# Reading a nanobody interface, one edit at a time

## The starting design and how it sits

The target is the C-terminal domain of a siderophore-interacting protein from Brachybacterium; the sequence here may be one domain of the full protein. Such proteins help bacteria recover iron from siderophores. Every structure and outcome below is a computed prediction, not a laboratory measurement.

Target sequence: MIARTPRHLLIGDEQDVSLLRMVLASFPEDAVGELLLELPNPECPPIPAPDGIALRPLPRAVGAPPGVRACMALGAWIDEWVLDEHASAKGHAIFVGMAGNPFVERWCEAMLGHHPQLHLHRPWRASAPQ

The binder is a nanobody, numbered sequentially from its first residue.

Starting design: QVQLQESGGGLVQAGGSLRLSCAASGTLPKFYIMGWYRQAPGKERELVAGINSRGWTEYADSVKGRFTISRDNAKNTVYLQMNSLKPEDTAVYYCAVLEFRNAENPRFFTYWGQGTQVTVSS

Predicted structure:
């Protein structure tokens, strides 16, 4: 019998660091997945996480709006781990930071329109709490 | 499922103190964050302070040194002691629980309280 290990993706920018620290400190020690952190420069703040969570800094390209690099990386991750037929047998959870970023909001809504069974968790939205 | 009851908001003069309480009913999961978010008119909701199931705490930079989150595990209640209040602390404060469900189809869930108004007059 094969036990299923949930796979987690967390994505955010430099303004999410305090929230991400708290979320990752709450994870079970056997959690696996990735933190994708879009940063204005390559220096990455320390974010403790379970050993199975890989931190991947995403330097923001010169002149690029915040959120573009993060959403491209999120899309690639979804293609690899969620939409691939082998990956669909694995559990996944996706946490999307960058609250108030209109590019990220529109991108997430478009992605959900194409794949309505995805759950892109945004723990705070501009609309009323649910 | 978790239900949240908030109390302790109100009107206070700048420099004053308030203590917010949030009692969780129902069963808290093994992995959670419980804490406080605030939203001023025309602004995004922001994290103020949180405490996780292991007692780890985090604070927004704007409140460090003035606010303290604490937990009473016997009552499943968190408290936010707010000292040295400033007019910019004026907001609706929401208690929230972020839950991690670790199952075959894992998910994040956030449960929100109804909010309590904090108003700091100059």
């Amino acid at each position: 019998m094969i036990a299923r290990t949930p796979r987690h993706l967390l994505i955010g920018d430099e303004q999410d660091v305090s929230l991400l620290r708290m979320v990752l400190a709450s994870f079970p020690e056997d959690a696996v997945g990735e933190l994708l952190l879009e940063l204005p420069n390559p220096e990455c703040p320390p974010i403790p996480a379970p050993d199975g969570i890989a931190l991947r800094p995403l330097p923001r390209a010169v002149g690029a709006p915040p959120g573009v690099r993060a959403c491209m990386a999120l899309g690639a991750w979804i293609d690899e781990w969620v939409l691939d037929e082998h990956a669909s047998a694995k559990g996944h959870a996706i946490f999307v930071g960058m609250a108030g970023n209109p590019f990220v909001e529109r991108w997430c809504e478009a992605m959900l329109g194409h794949h309505p069974q995805l759950h892109l968790h945004r723990p705070w939205r501009a609309s009323a709490p649910q | 499922q978790v239900q949240l009851q908030e109390s302790g908001g109100g009107l206070v003069q700048a420099g004053g103190s308030l203590r917010l309480s949030c009692a969780a009913s129902g069963t808290l999961p093994k992995f959670y964050i419980m804490g406080w978010y605030r939203q001023a008119p025309g602004k995004e909701r922001e994290l103020v302070a949180g405490i996780n199931s292991r007692g780890w705490t985090e604070y927004a930079d704007s409140v460090k040194g003035r606010f303290t989150i604490s937990r009473d595990n016997a009552k499943n209640t968190v408290y936010l002691q707010m000292n040295s209040l400033k007019p910019e602390d004026t907001a609706v404060y929401y208690c929230a629980v972020l839950e991690f469900r670790n199952a075959e189809n894992p998910r994040f869930f956030t449960y929100w309280g109804q909010g309590t108004q904090v108003t700091v007059s100059s």

The nanobody's three loops lie over a largely greasy surface. In CDR1, F31 meets the target's F27 and P28, while I33 rests on M22, V23 and S26 of a helix. In CDR2, N52 hydrogen-bonds to S26, W56 covers A25, and R54 pairs with the acidic E29. CDR3 reaches furthest: F108 sits among F27, A93, I94, F95 and H121, with P106 beside G91 and H92. Framework residues R45 and L47 add contacts to W124 and L19.

## R107N

R107, in CDR3, lightly touches the target's A93 and H119. Does binding to the target get worse or better with the R107N design?

Worse, most likely, so R107 stays. The model still places N107 against H119, so the contacts do not readily explain the decline. Losing arginine's charge and length may matter.

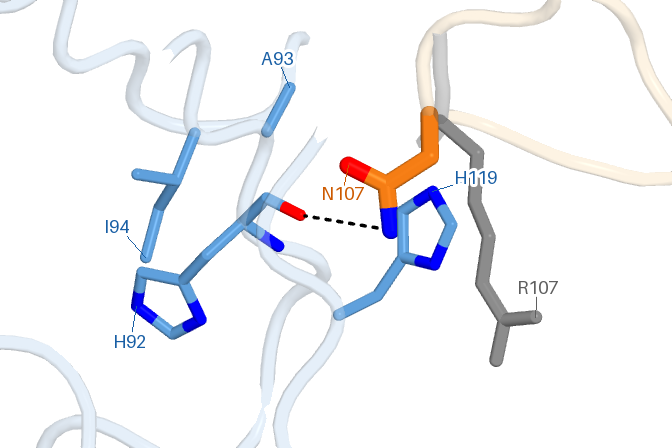
Close-up of R107N, with the old side chain in gray, the new one in orange and the target's H92, A93, I94 and H119 in blue. Throughout, dashed lines are the polar contacts of just the one model drawn; the description keeps to bonds found in a majority of the models.

## N102F

N102, also in CDR3, has no steady contact with the target. Does N102F undermine what the best design so far already does well?

No, it builds on it: predicted binding improves, and F102 is carried forward. The new ring rests on the target's H8, F27 and P28. A likely reason is that a large nonpolar side chain suits this greasy patch better than polar asparagine.

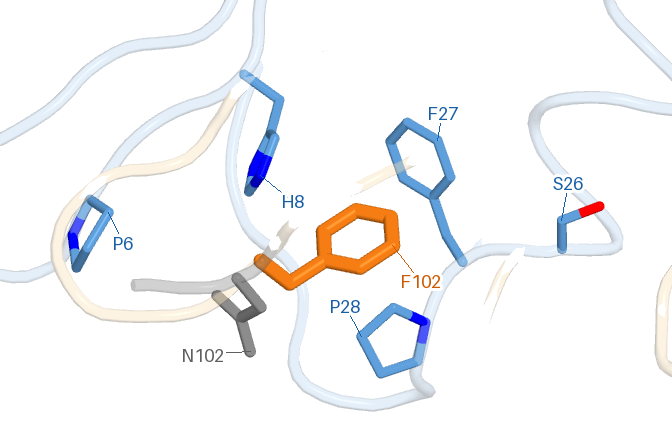
Close-up of N102F with the target's P6, H8, S26, F27 and P28.

## L98D, F108N and T110Y

Three CDR3 positions change together. L98 lies against the target's F95 and H121. F108 fills the pocket formed by H8, F27, A93, I94, F95 and H121, and its backbone hydrogen-bonds to H121. T110 also hydrogen-bonds to H121. Keep, cut, or indifferent?

Cut; predicted binding worsens by a large margin, and all three edits are dropped. The model finds no placement reliable enough to read new contacts from. Putting charged and polar groups in greasy surroundings probably hurts, but this design cannot say which edit does the damage.

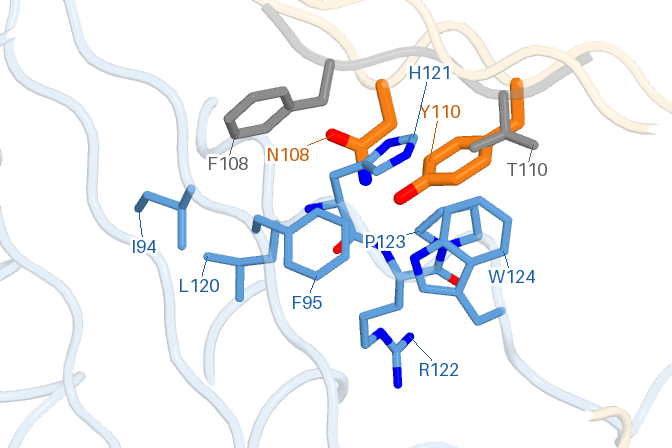
Close-up of F108N and T110Y, laid onto the earlier design's pose, with the target's I94, F95, L120, H121, R122, P123 and W124.

## P106L

P106, in CDR3, sits against the target's P6, G91 and H92. Is the P106L design better or worse at binding?

Much worse, most likely, so P106 stays. No dependable placement emerges, and the new contacts remain unknown. Leucine is nonpolar too, so greasiness alone does not explain the loss; proline's rigidity may be what this part of the loop needs.

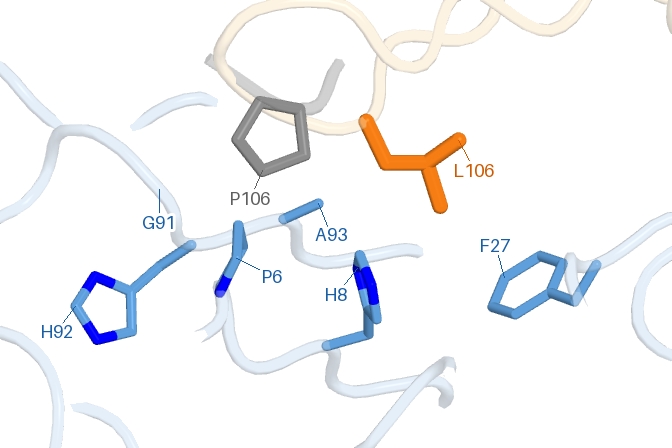
Close-up of P106L with the target's P6, H8, F27, G91, H92 and A93.

## A103P

A103, in CDR3, only grazes the target's P6. Does A103P undermine the best design so far?

Yes, it undermines it: binding is predicted to be worse, and A103 is retained. P103 grazes P6 just as alanine did, so the contacts do not explain the result. Proline's stiffness may disturb the loop.

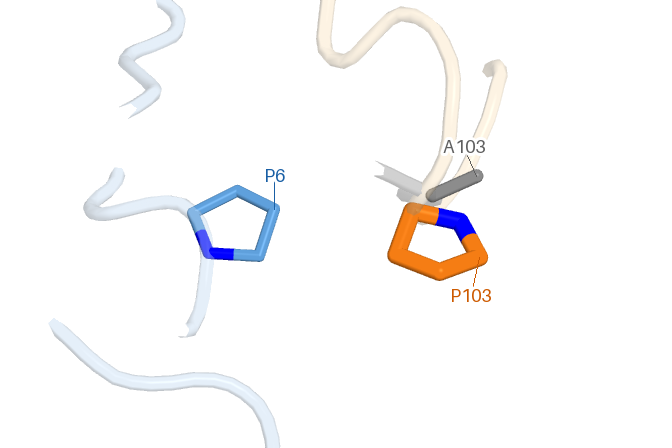
Close-up of A103P with the target's P6.

## F108G

Here F108 changes alone. Its ring touches the target's H8, F27, A93, I94, F95 and H121, and its backbone hydrogen-bonds to H121. Keep, cut, or indifferent?

Cut; predicted binding falls far, and F108 stays. The model offers no trustworthy placement for the new design. Glycine has no side chain to fill the pocket, which probably accounts for much of the loss.

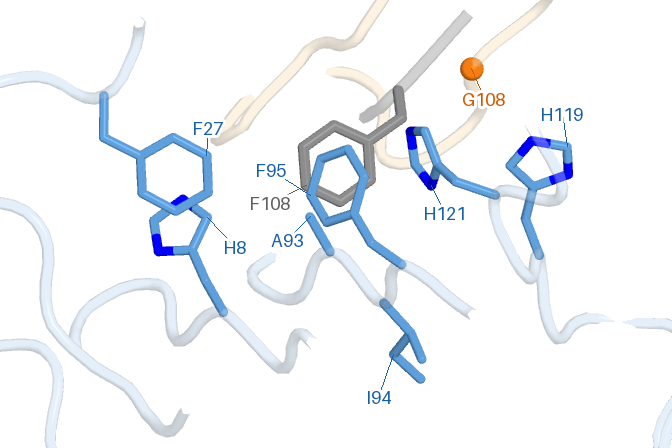
Close-up of F108G with the target's H8, F27, A93, I94, F95, H119 and H121.

## M34R, F100I and F109E

M34, in CDR1, has no steady target contact. In CDR3, F100 rests on the target's V23, S26 and F27, and F109 brushes H121. When all three change at once, does binding improve or suffer?

Better, most likely, and all three edits are carried forward. R34 still makes no steady contact, I100 keeps F27, and E109 lightly touches H119 and H121. Nearby, the backbone of R101 gains a hydrogen bond to H8 and F108 reaches L10, while P106 lets go of P6. The edits arrive together, so none can be given the credit.

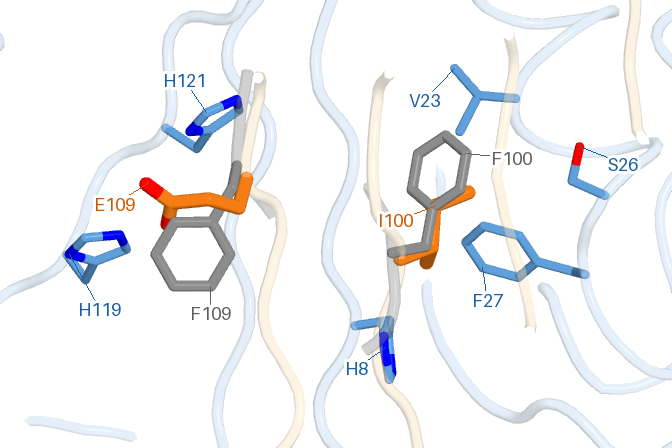
Close-up of F100I and F109E with the target's H8, V23, S26, F27, H119 and H121.

## I51R, R107F and E109W

I51, in CDR2, lightly touches the target's M22. R107 now hydrogen-bonds to H119 as well as lying against it, and E109 brushes H119 and H121. Does this trio undermine the best design so far?

Yes, it undermines it: binding is predicted to be worse, and none of the edits is kept. R51 still grazes M22, F107 only skims A93, and W109 finds no steady contact. N52 gains hydrogen bonds to S26 and the backbone of M22, but F31 loses P28, I100 loses F27, and the R101 backbone loses H8. Those losses may outweigh the gains, though the edits cannot be separated.

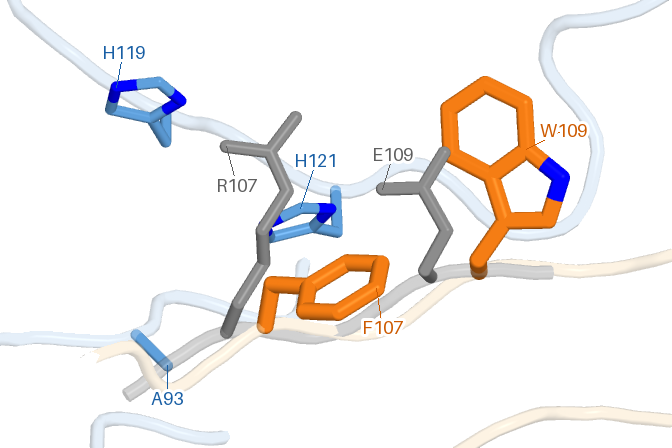
Close-up of R107F and E109W with the target's A93, H119 and H121.

## R107H

R107 again hydrogen-bonds to the target's H119 and lies against it. With histidine there instead, is it keep, cut, or indifferent?

Indifferent; predicted binding is about flat, and the best design so far keeps R107. H107 still lies against H119 but loses the hydrogen bond, while P106 regains P6. Histidine's ring may make up for the lost bond.

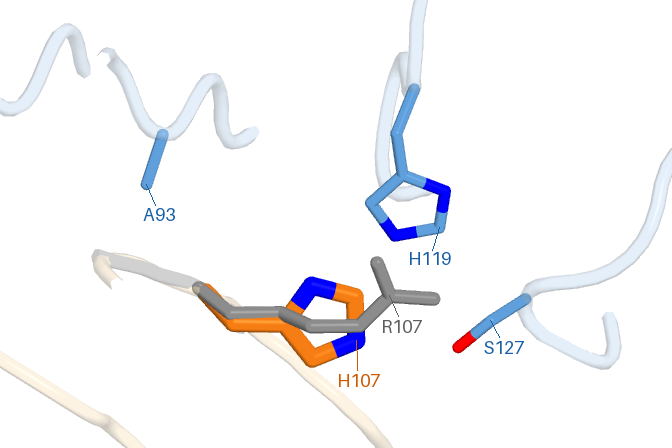
Close-up of R107H with the target's A93, H119 and S127.

## I33L

I33, in CDR1, rests on the target's M22 and V23. Is the I33L design a stronger binder, a weaker one, or neither?

Most likely neither, so I33 remains. L33 meets the same residues, and the backbone of neighboring Y32 gains a hydrogen bond to S26. Isoleucine and leucine are equally greasy and similar in size, which fits the near tie.

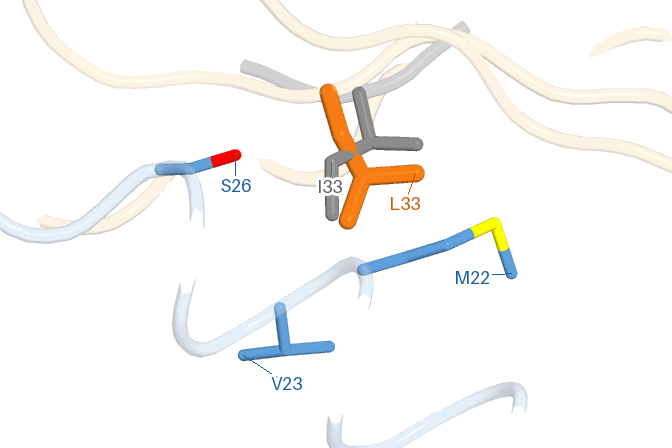
Close-up of I33L with the target's M22, V23 and S26.

## L98K

L98, in CDR3, now makes only light contact with the target's V23, F95 and H121. Does L98K undermine the best design so far?

Yes, it undermines it: predicted binding worsens, and L98 stays. K98 lies along L19 instead, and P106 regains P6. A charged side chain is probably a poor replacement for leucine among these nonpolar neighbors.

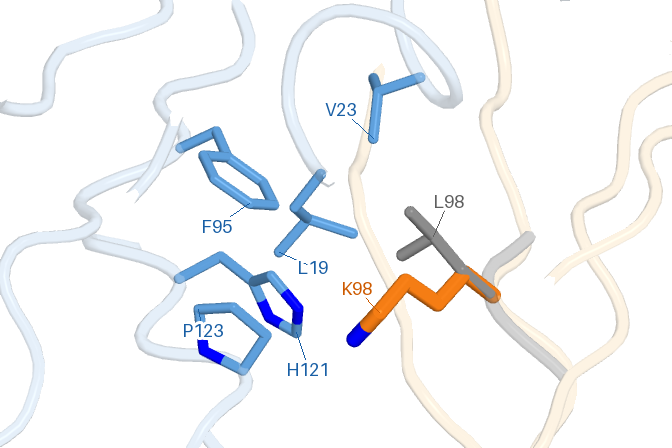
Close-up of L98K with the target's L19, V23, F95, H121 and P123.

## L98S

The same leucine, with its light touch on the target's V23, F95 and H121, now becomes serine. Keep, cut, or indifferent?

Cut; binding is predicted to be far worse, and L98 stays again. S98 makes no steady contact. F108 gains V23, but the R101 backbone loses H8, F102 loses A31, and R107 loses its hydrogen bond to H119. Serine is small and polar, so it probably cannot replace leucine's greasy bulk.

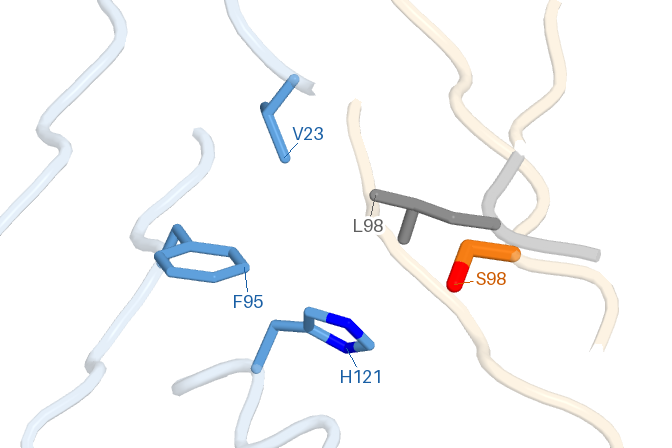
Close-up of L98S with the target's V23, F95 and H121.

## F102L

F102 covers the target's H8, F27, P28 and A31. If leucine takes its place, does binding get worse, get better, or hold steady?

It most likely holds steady, and F102 is retained. L102 still covers H8, F27 and P28, and its backbone hydrogen-bonds to H8. N52 gains S26, while the R101 backbone loses H8. Both side chains are large and nonpolar, which may be what counts here.

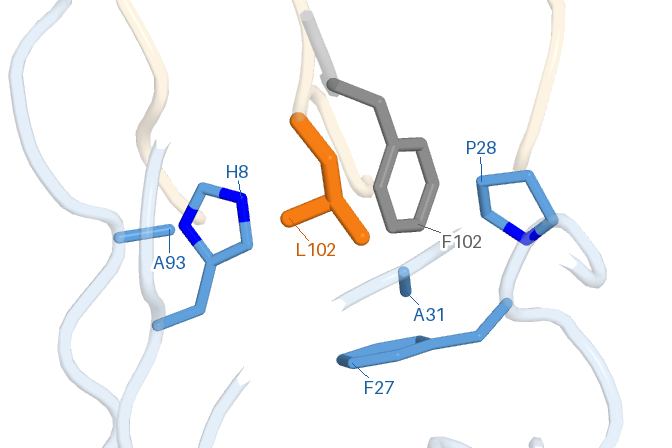
Close-up of F102L with the target's H8, F27, P28, A31 and A93.

## W56Y, F108A and T110I

W56, in CDR2, covers the target's A25. F108 fills its pocket, now including L10, and its backbone hydrogen-bonds to H121, as T110 also does. Does changing all three undermine the best design so far?

Yes, it undermines it, and by a large margin in the prediction; all three edits are dropped. No reliable placement is available to show new contacts. Alanine leaves much of the F108 pocket unfilled, a likely contributor given F108G, but the shares of W56Y and T110I remain unknown.

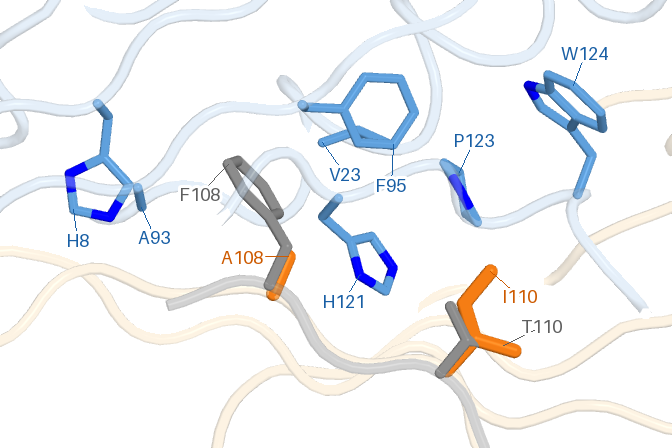
Close-up of F108A and T110I, laid onto the earlier design's pose, with the target's H8, V23, A93, F95, H121, P123 and W124.

## I33V

I33 still rests on the target's M22 and V23. With valine there instead, is it keep, cut, or indifferent?

Keep; predicted binding improves, and V33 is carried forward. V33 touches the same two residues. Around it, N52 packs against M22 and hydrogen-bonds to its backbone, and E58 reaches S18. Valine is slightly smaller, which may let these neighbors settle closer.

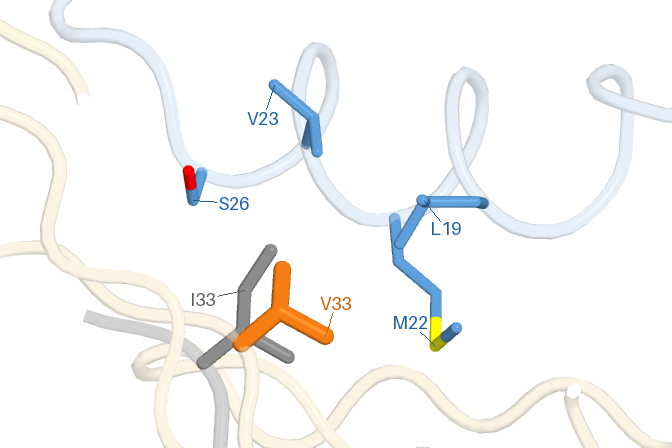
Close-up of I33V with the target's L19, M22, V23 and S26.

## The best design overall

The I33V design is the overall best. It combines I33V, M34R, F100I, N102F and F109E, and is predicted to bind far better than the starting design.

Final design: QVQLQESGGGLVQAGGSLRLSCAASGTLPKFYVRGWYRQAPGKERELVAGINSRGWTEYADSVKGRFTISRDNAKNTVYLQMNSLKPEDTAVYYCAVLEIRFAENPRFETYWGQGTQVTVSS

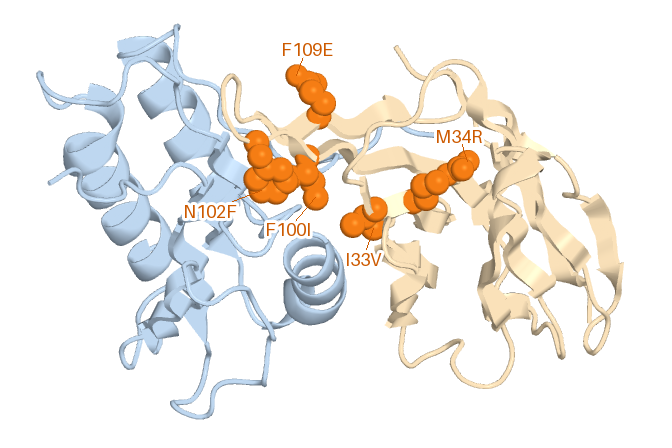
The whole final complex, with the target in pale blue, the binder in pale orange and the side chains that differ from the start as orange spheres.

## What this target wants from a binder

The predictions favor a nonpolar CDR3 set into the target's greasy surface. F108 is the clearest anchor: it sits among H8, L10, A93, I94, F95 and H121, and removing its side chain alone is predicted to be very costly. Keep a large aromatic there.

Position 102 favors a large nonpolar side chain over H8, F27 and P28; phenylalanine and leucine come out about equal. Position 98 favors leucine, with lysine worse and serine far worse. P106, beside G91 and H92, is best left as proline, and A103 also resists change to proline.

At position 107, near H119, arginine and histidine are predicted to do about equally well. Asparagine does worse in an earlier design, and phenylalanine appears only within a losing trio. Position 33 wants a compact aliphatic side chain against M22 and V23, with valine favored over isoleucine and leucine.

Some lessons stay open. M34R, F100I and F109E help as a group, without showing which matters. W56 and T110 contact the target, but their edits were never tested alone. Above all, avoid emptying the F108 pocket or placing small polar or charged groups at position 98.